The target is Apoptosis inhibitor 5.

Target sequence: MPTVEELYRNYGILADATEQVGQHKDAYQVILDGVKGGTKEKKLAAQFIQKFFKHFPELADSAINAQLDLCEDEDVSIRWQAIKELVPNRKRSMSRLYIVTLLI

Starting nanobody, numbered sequentially along its chain: QVQLVESGGGLVQPRGSLRLSCAASGFTVSGKVVSWYRQAPGKEREMVSTIFGEDNMTNYSDSVKGRFTISRDNAKNTVYLHMNSLKPEDTAVYYCNAVRGYKNPWGQGTQVTVSS

Here is the predicted structure of the unmutated complex.
């Protein structure tokens, strides 16, 4: 299971990739695996999953399921973090992850 | 060449303030993961604060939450740590670190000493 440091490292790989984000499926998978960690790992995963979701259509079902698991976590702070990431910005169109999650 | 240079450390009285700088060269800090760590004598290095994403999301350790603020100036390619309400237990060498793939460049550190 990934640690806090491993989650930040794999987020950093994706953030550094610019136009080649989709080539780093392994890094995104580590982020998804964060939902199986402790409280700190789950909170980071909740923030990270949506940021790169559009770049990994082949992992979309896994990402949606991972975020839904966090929305149903026993810890209220984790649920709030996960739901907060699904609420669209008032000045922007709705998140693709948010829309897909609502349809499921 | 990728490099991070920390500065802004010094001697300060309790309840004082300092601003640390982490100036990056050889890569851009915009959107990236940049963390401040500190290491006090005889202790393990600990993460203090992290800034990440294009929207400048931030996290803080419990020991500094409410007192420290991390920020980023993309025009100067620099990350800051604003430290307020300083305590003697904040005495440490402070390091910034940019998370870039497998290899993460470290700066040389800057000493912060809170007297008394």
């Amino acid at each position: 299971m990934p640690t806090v440091e491993e989650l930040y490292r794999n987020y950093g790989i994706l953030a550094d990739a610019t136009e080649q984000v989709g080539q780093h499926k392994d890094a995104y998978q580590v982020i998804l695996d964060g939902v199986k960690g402790g409280t700190k790992e789950k909170k980071l995963a909740a923030q990270f999953i949506q940021k790169f979701f559009k770049h990994f259509p082949e992992l979309a079902d896994s990402a949606i399921n991972a975020q839904l698991d966090l929305c149903e976590d026993e810890d209220v702070s984790i649920r709030w973090q996960a739901i907060k990431e699904l609420v669209p910005n008032r000045k922007r169109s709705m998140s693709r992850l948010y829309i897909v999650t609502l349809l499921i | 060449q990728v490099q991070l240079v920390e500065s802004g450390g010094g001697l300060v009285q309790p309840r004082g303030s300092l601003r640390l700088s982490c100036a990056a060269s050889g890569f851009t800090v915009s959107g990236k993961v940049v963390s401040w760590y500190r290491q006090a004598p005889g202790k393990e290095r600990e993460m203090v604060s992290t800034i990440f994403g294009e929207d400048n999301m931030t996290n803080y350790s419990d020991s500094v939450k409410g007192r420290f603020t991390i920020s980023r100036d993309n025009a100067k390619n620099t990350v800051y740590l604003h430290m307020n309400s300083l305590k003697p237990e904040d005495t440490a060498v402070y390091y910034c670190n940019a998370v870039r793939g497998y290899k993460n460049p470290w700066g040389q550190g800057t000493q912060v000493t809170v007297s008394s």

All structures and binding effects described here, however plausible, are computed rather than measured.

## Arginine at 101

Judge the nanobody's Gly101Arg mutant: does binding to the target drop?

Prediction: Yes, it drops sharply. Gly101, in CDR3, only grazes the target's Arg9, Gly12 and Ile13, and with arginine there the binder has no reliable bound position. A long, positive side chain may be unwelcome so near Arg9. The starting design remains the parent.

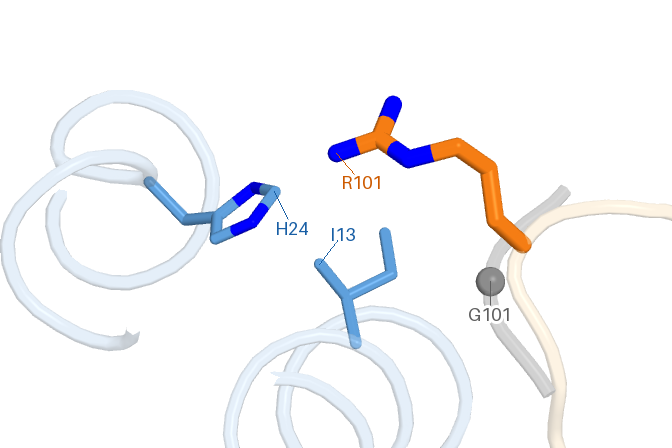
Gly101Arg laid onto the parent's pose, with the old residue gray, the new one orange and the target's Ile13 and His24 blue. The close-ups each come from a single predicted structure, whose polar contacts are dashed; the discussion ignores those that don't recur across predictions.

## Positions 33, 57 and 100

Do Val33Trp, Met57Asp and Arg100His together leave binding better or worse than the parent's?

Prediction: Far worse. In the parent, Val33 rests against the target's Tyr8 and Tyr11, Met57 lies against its Gln47, and Arg100 forms a salt bridge with its Asp16. The mutant cannot be placed with confidence. Tryptophan may crowd the tyrosines, but the three effects cannot be separated.

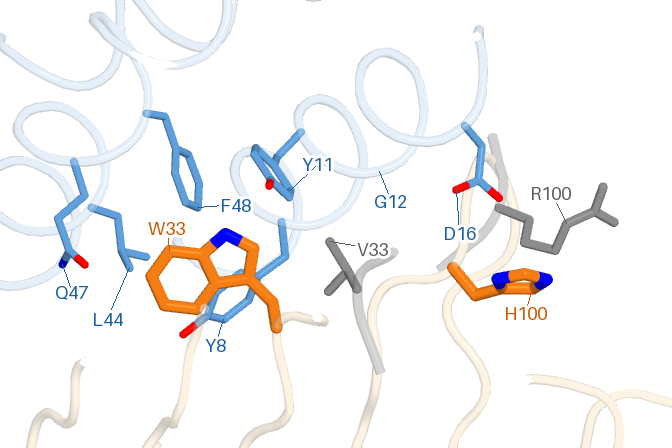
Val33Trp and Arg100His, with target residues including Tyr8, Tyr11 and Asp16.

## Serine at 55

Suppose someone swaps in Asp55Ser. Is that an upgrade for binding?

Prediction: No, a large downgrade. Asp55, in CDR2, forms a salt bridge with the target's Lys51. Serine is shorter and uncharged, and no convincing complex emerges, which suggests that the charge pair helps anchor this loop.

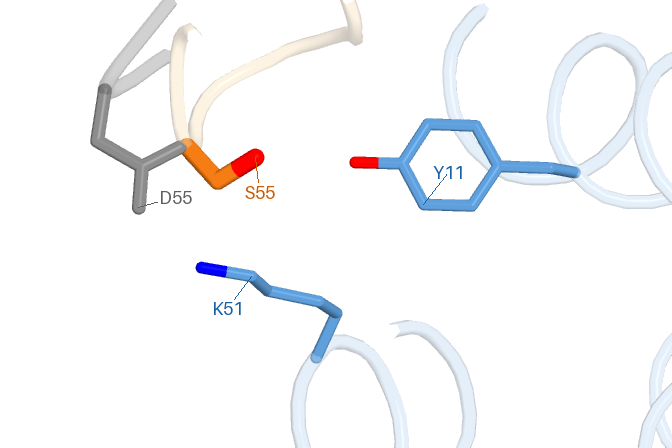
Asp55Ser laid onto the parent's pose, beside the target's Tyr11 and Lys51.

## Leucine at 101

Judge the Gly101Leu mutant: does binding drop?

Prediction: No, it holds steady. Where glycine makes only glancing contact, leucine nestles against the target's Ile13 and Asp16, and its backbone hydrogen-bonds to Asp16. The binder's Val33 also gains contact with the target's Gly12. There seems to be room for an uncharged side chain, but the added contacts bring no clear benefit, and the parent keeps glycine.

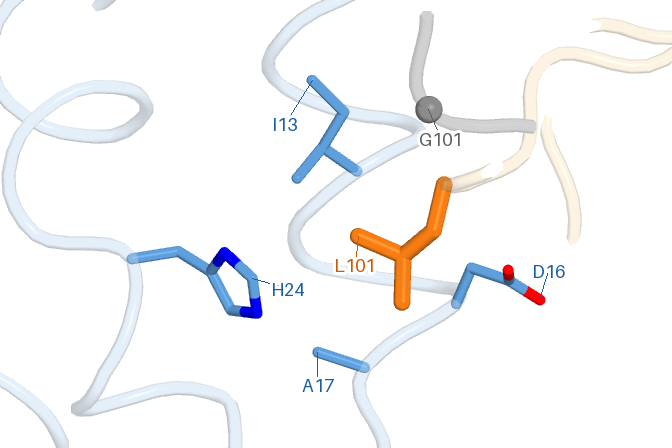
Gly101Leu with the target's Ile13, Asp16, Ala17 and His24.

## Serine at 53

Does Gly53Ser leave the nanobody binding better or worse than the parent?

Prediction: Much worse. Gly53, in CDR2, brushes the target's Tyr11, and the serine mutant finds no dependable fit. Even a small side chain may be too much here, or the loop may need a backbone shape that glycine adopts more easily.

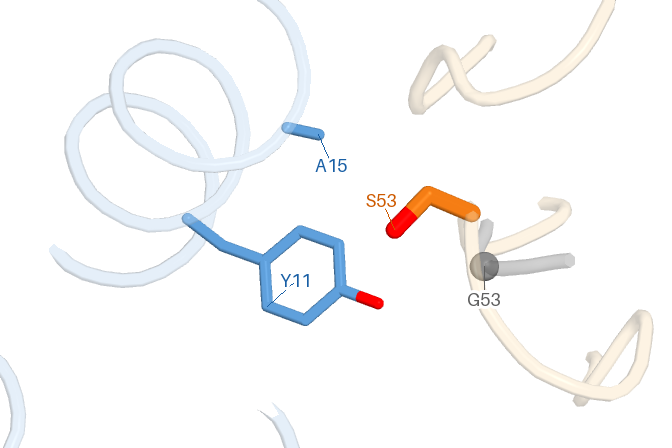
Gly53Ser laid onto the parent's pose, near the target's Tyr11 and Ala15.

## Tyrosine at 52

Would swapping in Phe52Tyr be an upgrade for binding?

Prediction: No, a steep downgrade. Phe52, in CDR2, sits in an aromatic cluster with the target's Tyr8, Tyr11 and Phe48. Tyrosine adds only a hydroxyl, yet the bound position becomes uncertain. The cluster probably lacks either the space or a hydrogen-bond partner for that polar group.

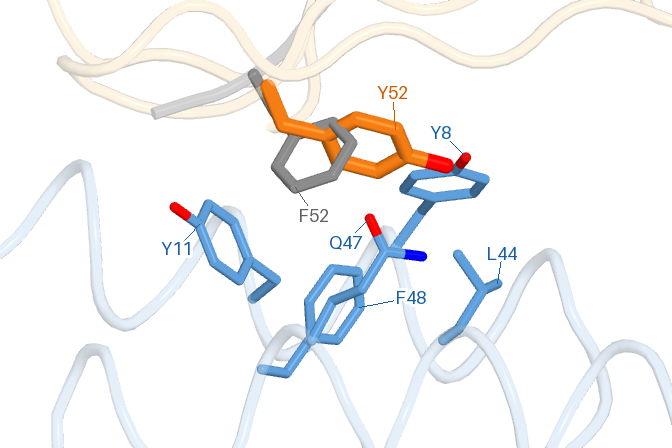
Phe52Tyr laid onto the parent's pose, among target residues including Tyr8, Tyr11 and Phe48.

## Positions 32, 33 and 59

Judge the mutant carrying Lys32Arg, Val33Ile and Asn59Glu: does binding drop?

Prediction: Yes, by a wide margin. In the parent's CDR1, Lys32 pairs with the target's Asp16 and Val33 meets its Tyr8 and Tyr11, while Asn59 in CDR2 hydrogen-bonds to that same Tyr8. The mutant yields no trustworthy complex. Extra bulk or a new charge beside Tyr8 could be responsible, though no change is isolated.

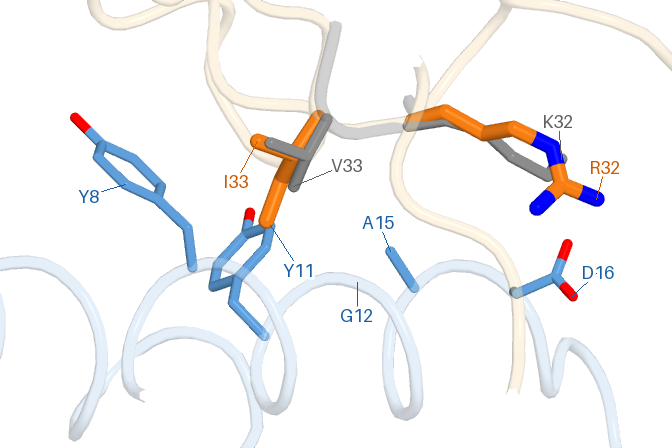
Val33Ile and Lys32Arg laid onto the parent's pose, with target residues including Tyr8, Tyr11 and Asp16.

## Asparagine at 31

Is binding better or worse than the parent's with Gly31Asn?

Prediction: Worse. Gly31, in CDR1, only just reaches the target's Ala15, and with asparagine the binder's placement is in doubt. So faint a contact explains little, and the cost may lie in the loop's shape.

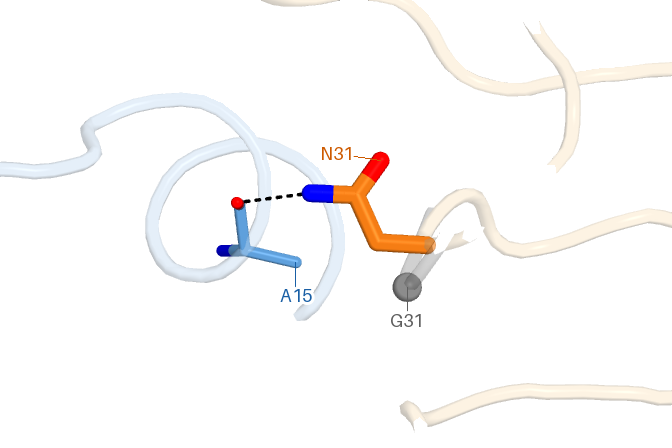
Gly31Asn near the target's Ala15.

## Positions 50, 53, 57 and 99

Suppose Thr50Leu, Gly53Val, Met57Leu and Val99Gln go in together. Is that an upgrade?

Prediction: No, a major downgrade. The parent's Thr50, Met57 and Val99 lie against the target's Tyr8, Gln47 and Arg9 respectively, and Gly53 skims its Tyr11. The mutant has no settled way of docking. Losing Gly53 is a plausible cause, given the serine result, but the other changes may contribute.

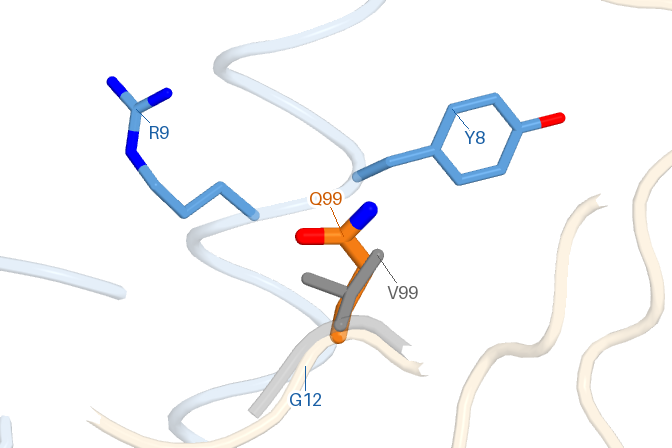
Val99Gln laid onto the parent's pose, with the target's Tyr8, Arg9 and Gly12.

## Leucine at 100

Judge the Arg100Leu mutant: does binding drop?

Prediction: No, it climbs. Arg100, in CDR3, forms a salt bridge with the target's Asp16, which leucine scarcely reaches. However, the binder's Tyr102 gains a hydrogen bond to the target's His24. Salt bridges open to water often contribute little, and the loop may settle more favorably without arginine. This mutant becomes the parent.

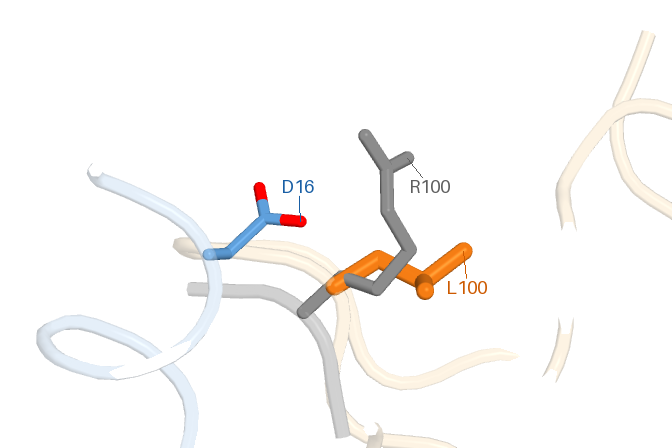
Arg100Leu beside the target's Asp16.

## Positions 31, 52, 102 and 104

Do Gly31Asp, Phe52Leu, Tyr102Ser and Asn104His leave binding better or worse than the new parent's?

Prediction: Far worse. The parent's Phe52 fills the aromatic cluster, and its Tyr102 leans on the target's Ile13 and hydrogen-bonds to His24. The binder's Gly31 and Asn104 lightly touch the target's Ala15 and Arg9 respectively. The mutant cannot be reliably docked. Removing both aromatic rings is a likely reason, though neither loss is tested alone.

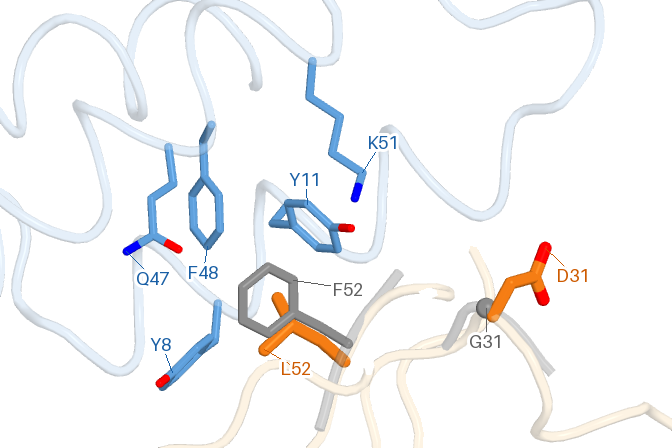
Phe52Leu and Gly31Asp, with target residues including Tyr8, Tyr11 and Phe48.

## Methionine at 34

Suppose someone swaps in Val34Met. Is that an upgrade for binding?

Prediction: No, a downgrade. Neither valine nor methionine at this CDR1 position keeps any consistent contact with the target, so the contacts do not explain the loss. An indirect effect on the neighboring binder residues is possible.

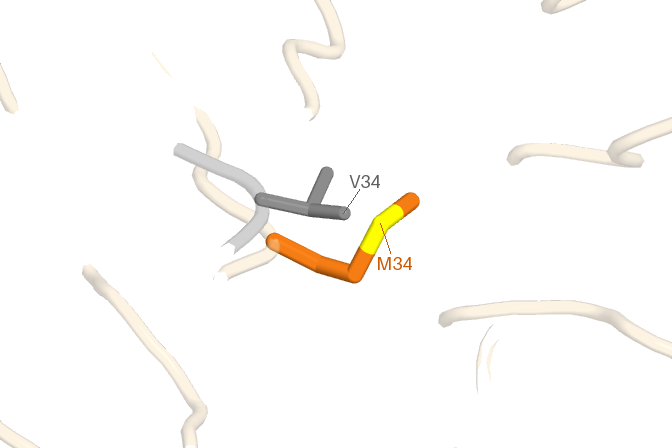
Val34Met, with no target residue close enough to be drawn.

## Positions 31, 101 and 104

Judge the mutant combining Gly31Asp, Gly101Arg and Asn104Thr: does binding drop?

Prediction: Yes, it drops heavily. All three parent residues make only light contact with the target: Gly31 with Ala15, Gly101 with the helix from Arg9 to Asp16, and Asn104 with Arg9. No clear binding arrangement remains. Gly101Arg alone is very damaging in the starting design, so it may be enough to account for this result.

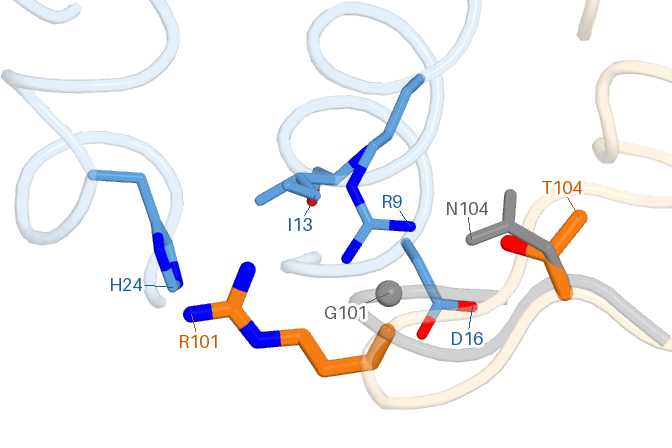
Gly101Arg and Asn104Thr laid onto the parent's pose, with the target's Arg9, Ile13, Asp16 and His24.

## Aspartate at 101

Does Gly101Asp leave binding better or worse than the parent's?

Prediction: Much worse. Gly101 lies close to the target's Arg9, Gly12, Ile13 and Asp16, and the aspartate mutant has no credible bound position. Repulsion from Asp16 may contribute. Since arginine also fares badly while leucine is tolerated, the broader inference is that this spot resists charge of either sign.

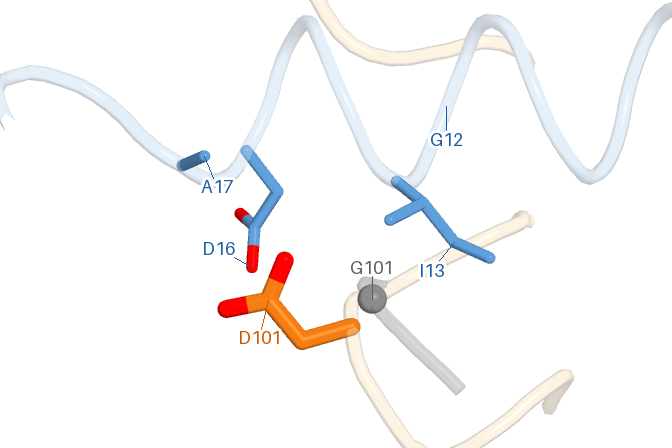
Gly101Asp laid onto the parent's pose, with the target's Gly12, Ile13, Asp16 and Ala17.

## Histidine at 100

Would swapping in Leu100His be an upgrade for binding?

Prediction: Yes, an upgrade. Histidine, like leucine, merely brushes the target's Asp16, so the contacts offer no clear explanation. The result does suggest that the earlier triple mutant containing His100 suffers from its changes at 33 or 57. The histidine mutant is now the parent.

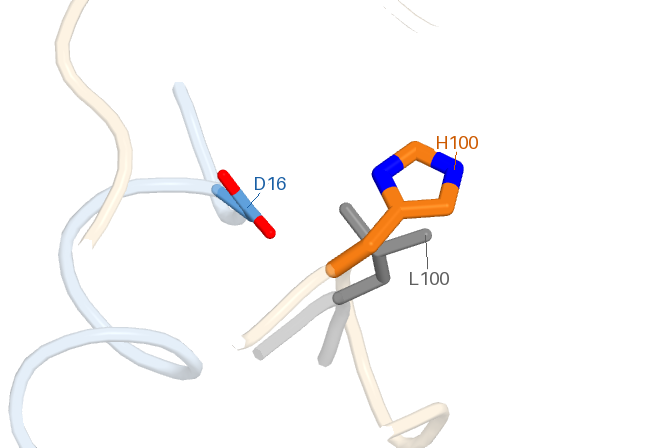
Leu100His beside the target's Asp16.

## Positions 99, 100 and 104

Judge the mutant with Val99Phe, His100Leu and Asn104Glu, all in CDR3: does binding drop?

Prediction: No, it climbs. Val99 rests on the target's Arg9 and Gly12, whereas phenylalanine lies against its Tyr8 and Arg9. Asn104 hardly reaches Arg9, but glutamate presses against it and forms a salt bridge. Leu100 stays at the margin, grazing the target's Gly12 and Asp16.

Elsewhere, the binder's Tyr102 trades contact with the target's Ile13 for Asp16, while Asp16 loses its salt bridge to the binder's Lys32 and its hydrogen bond to the Gly101 backbone. The new ring and charge pair plausibly outweigh these losses, although neither can be credited alone. All three changes pass into the parent.

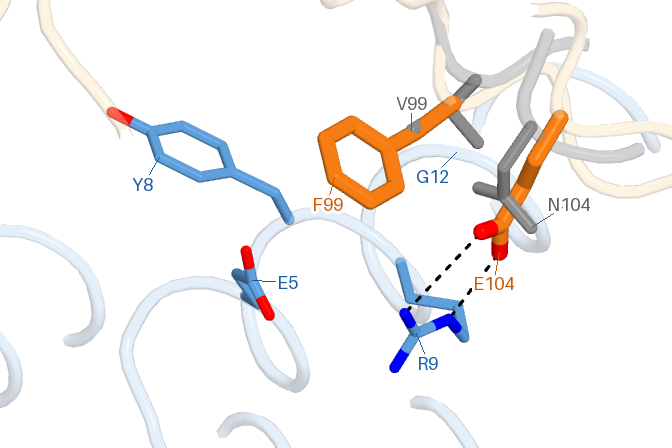
Val99Phe and Asn104Glu with the target's Glu5, Tyr8, Arg9 and Gly12.

## Positions 33, 55 and 101

With Val33Trp, Asp55Glu and Gly101Leu, is binding better or worse than the parent's?

Prediction: Far worse. The parent's Val33 fits against the target's Tyr8 and Tyr11, Asp55 pairs with its Lys51, and Gly101 skims its Gly12 and Ile13. The mutant's placement is unresolved. Leu101 is tolerated in the starting design and glutamate preserves the charge at 55, so suspicion falls on the bulky tryptophan, though glutamate's extra length could also matter.

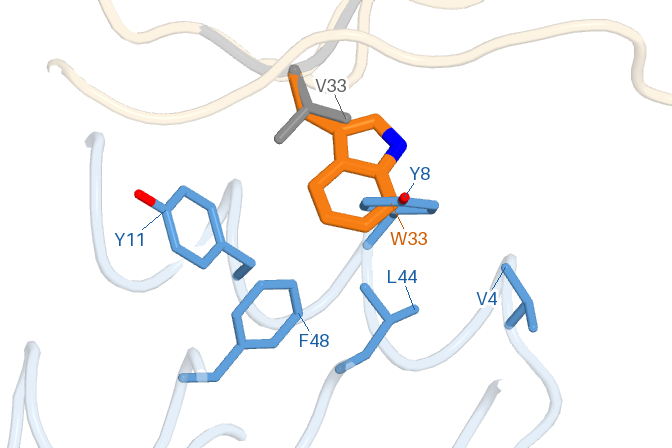
Val33Trp laid onto the parent's pose, with target residues including Tyr8, Tyr11 and Phe48.

## Positions 29, 34, 58 and 103

Suppose someone swaps in Val29Ile, Val34Met, Thr58Ser and Lys103Gly. Is that an upgrade?

Prediction: Yes, an upgrade. These positions span all three CDRs, and none holds a lasting contact with the target before or after. Elsewhere, the binder's Thr50 gains a hydrogen bond to the target's Tyr8, while its framework Lys65 comes near the like-charged target Lys43. A subtle repositioning may underlie the net gain. Val34Met alone is unfavorable in an earlier parent, so it is either offset here or behaves differently in this setting. All four changes are kept.

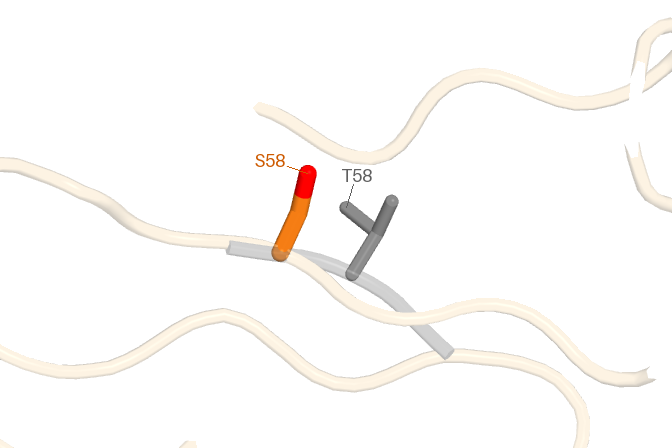
Thr58Ser, with no target residue close enough to be drawn.

## Which design comes out best?

The last mutant is the best overall and is predicted to bind far better than the start. It carries Val29Ile, Val34Met, Thr58Ser, Val99Phe, Arg100Leu, Lys103Gly and Asn104Glu.

Final sequence: QVQLVESGGGLVQPRGSLRLSCAASGFTISGKVMSWYRQAPGKEREMVSTIFGEDNMSNYSDSVKGRFTISRDNAKNTVYLHMNSLKPEDTAVYYCNAFLGYGEPWGQGTQVTVSS

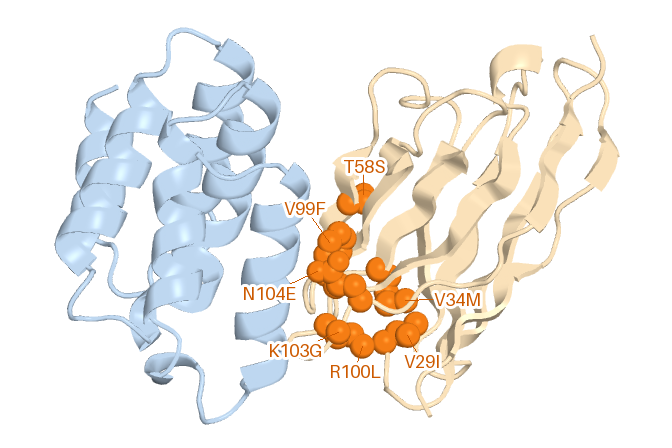
The whole final complex, with the target pale blue, the binder pale orange and the side chains that differ from the start as orange spheres.

## What does this target want from a binder?

The predictions favor a close, largely hydrophobic fit around the target's Tyr8, Tyr11 and Phe48. The binder supplies phenylalanine at 52 and a compact valine at 33, with Met47 and Phe99 also meeting Tyr8 and the polar Thr50 and Asn59 hydrogen-bonding to it.

Around this core, they favor acidic side chains facing the target's basic ones: Asp55 opposite Lys51 and, in combination with Phe99, Glu104 opposite Arg9. The binder's Tyr37 hydrogen-bonds to the target's Glu5, and Met57 rests on its Gln47. The target's Asp16 appears not to need a salt bridge, since in the final model Lys32 simply lies against it and the Gly101 backbone provides a hydrogen bond. At binder position 100, leucine or histidine is preferred to arginine.

The predictions argue against charge at binder position 101, a hydroxyl on the ring at 52, removing the acid at 55, serine at 53 and asparagine at 31. Larger residues at 33 also look risky, although they appear only alongside other changes.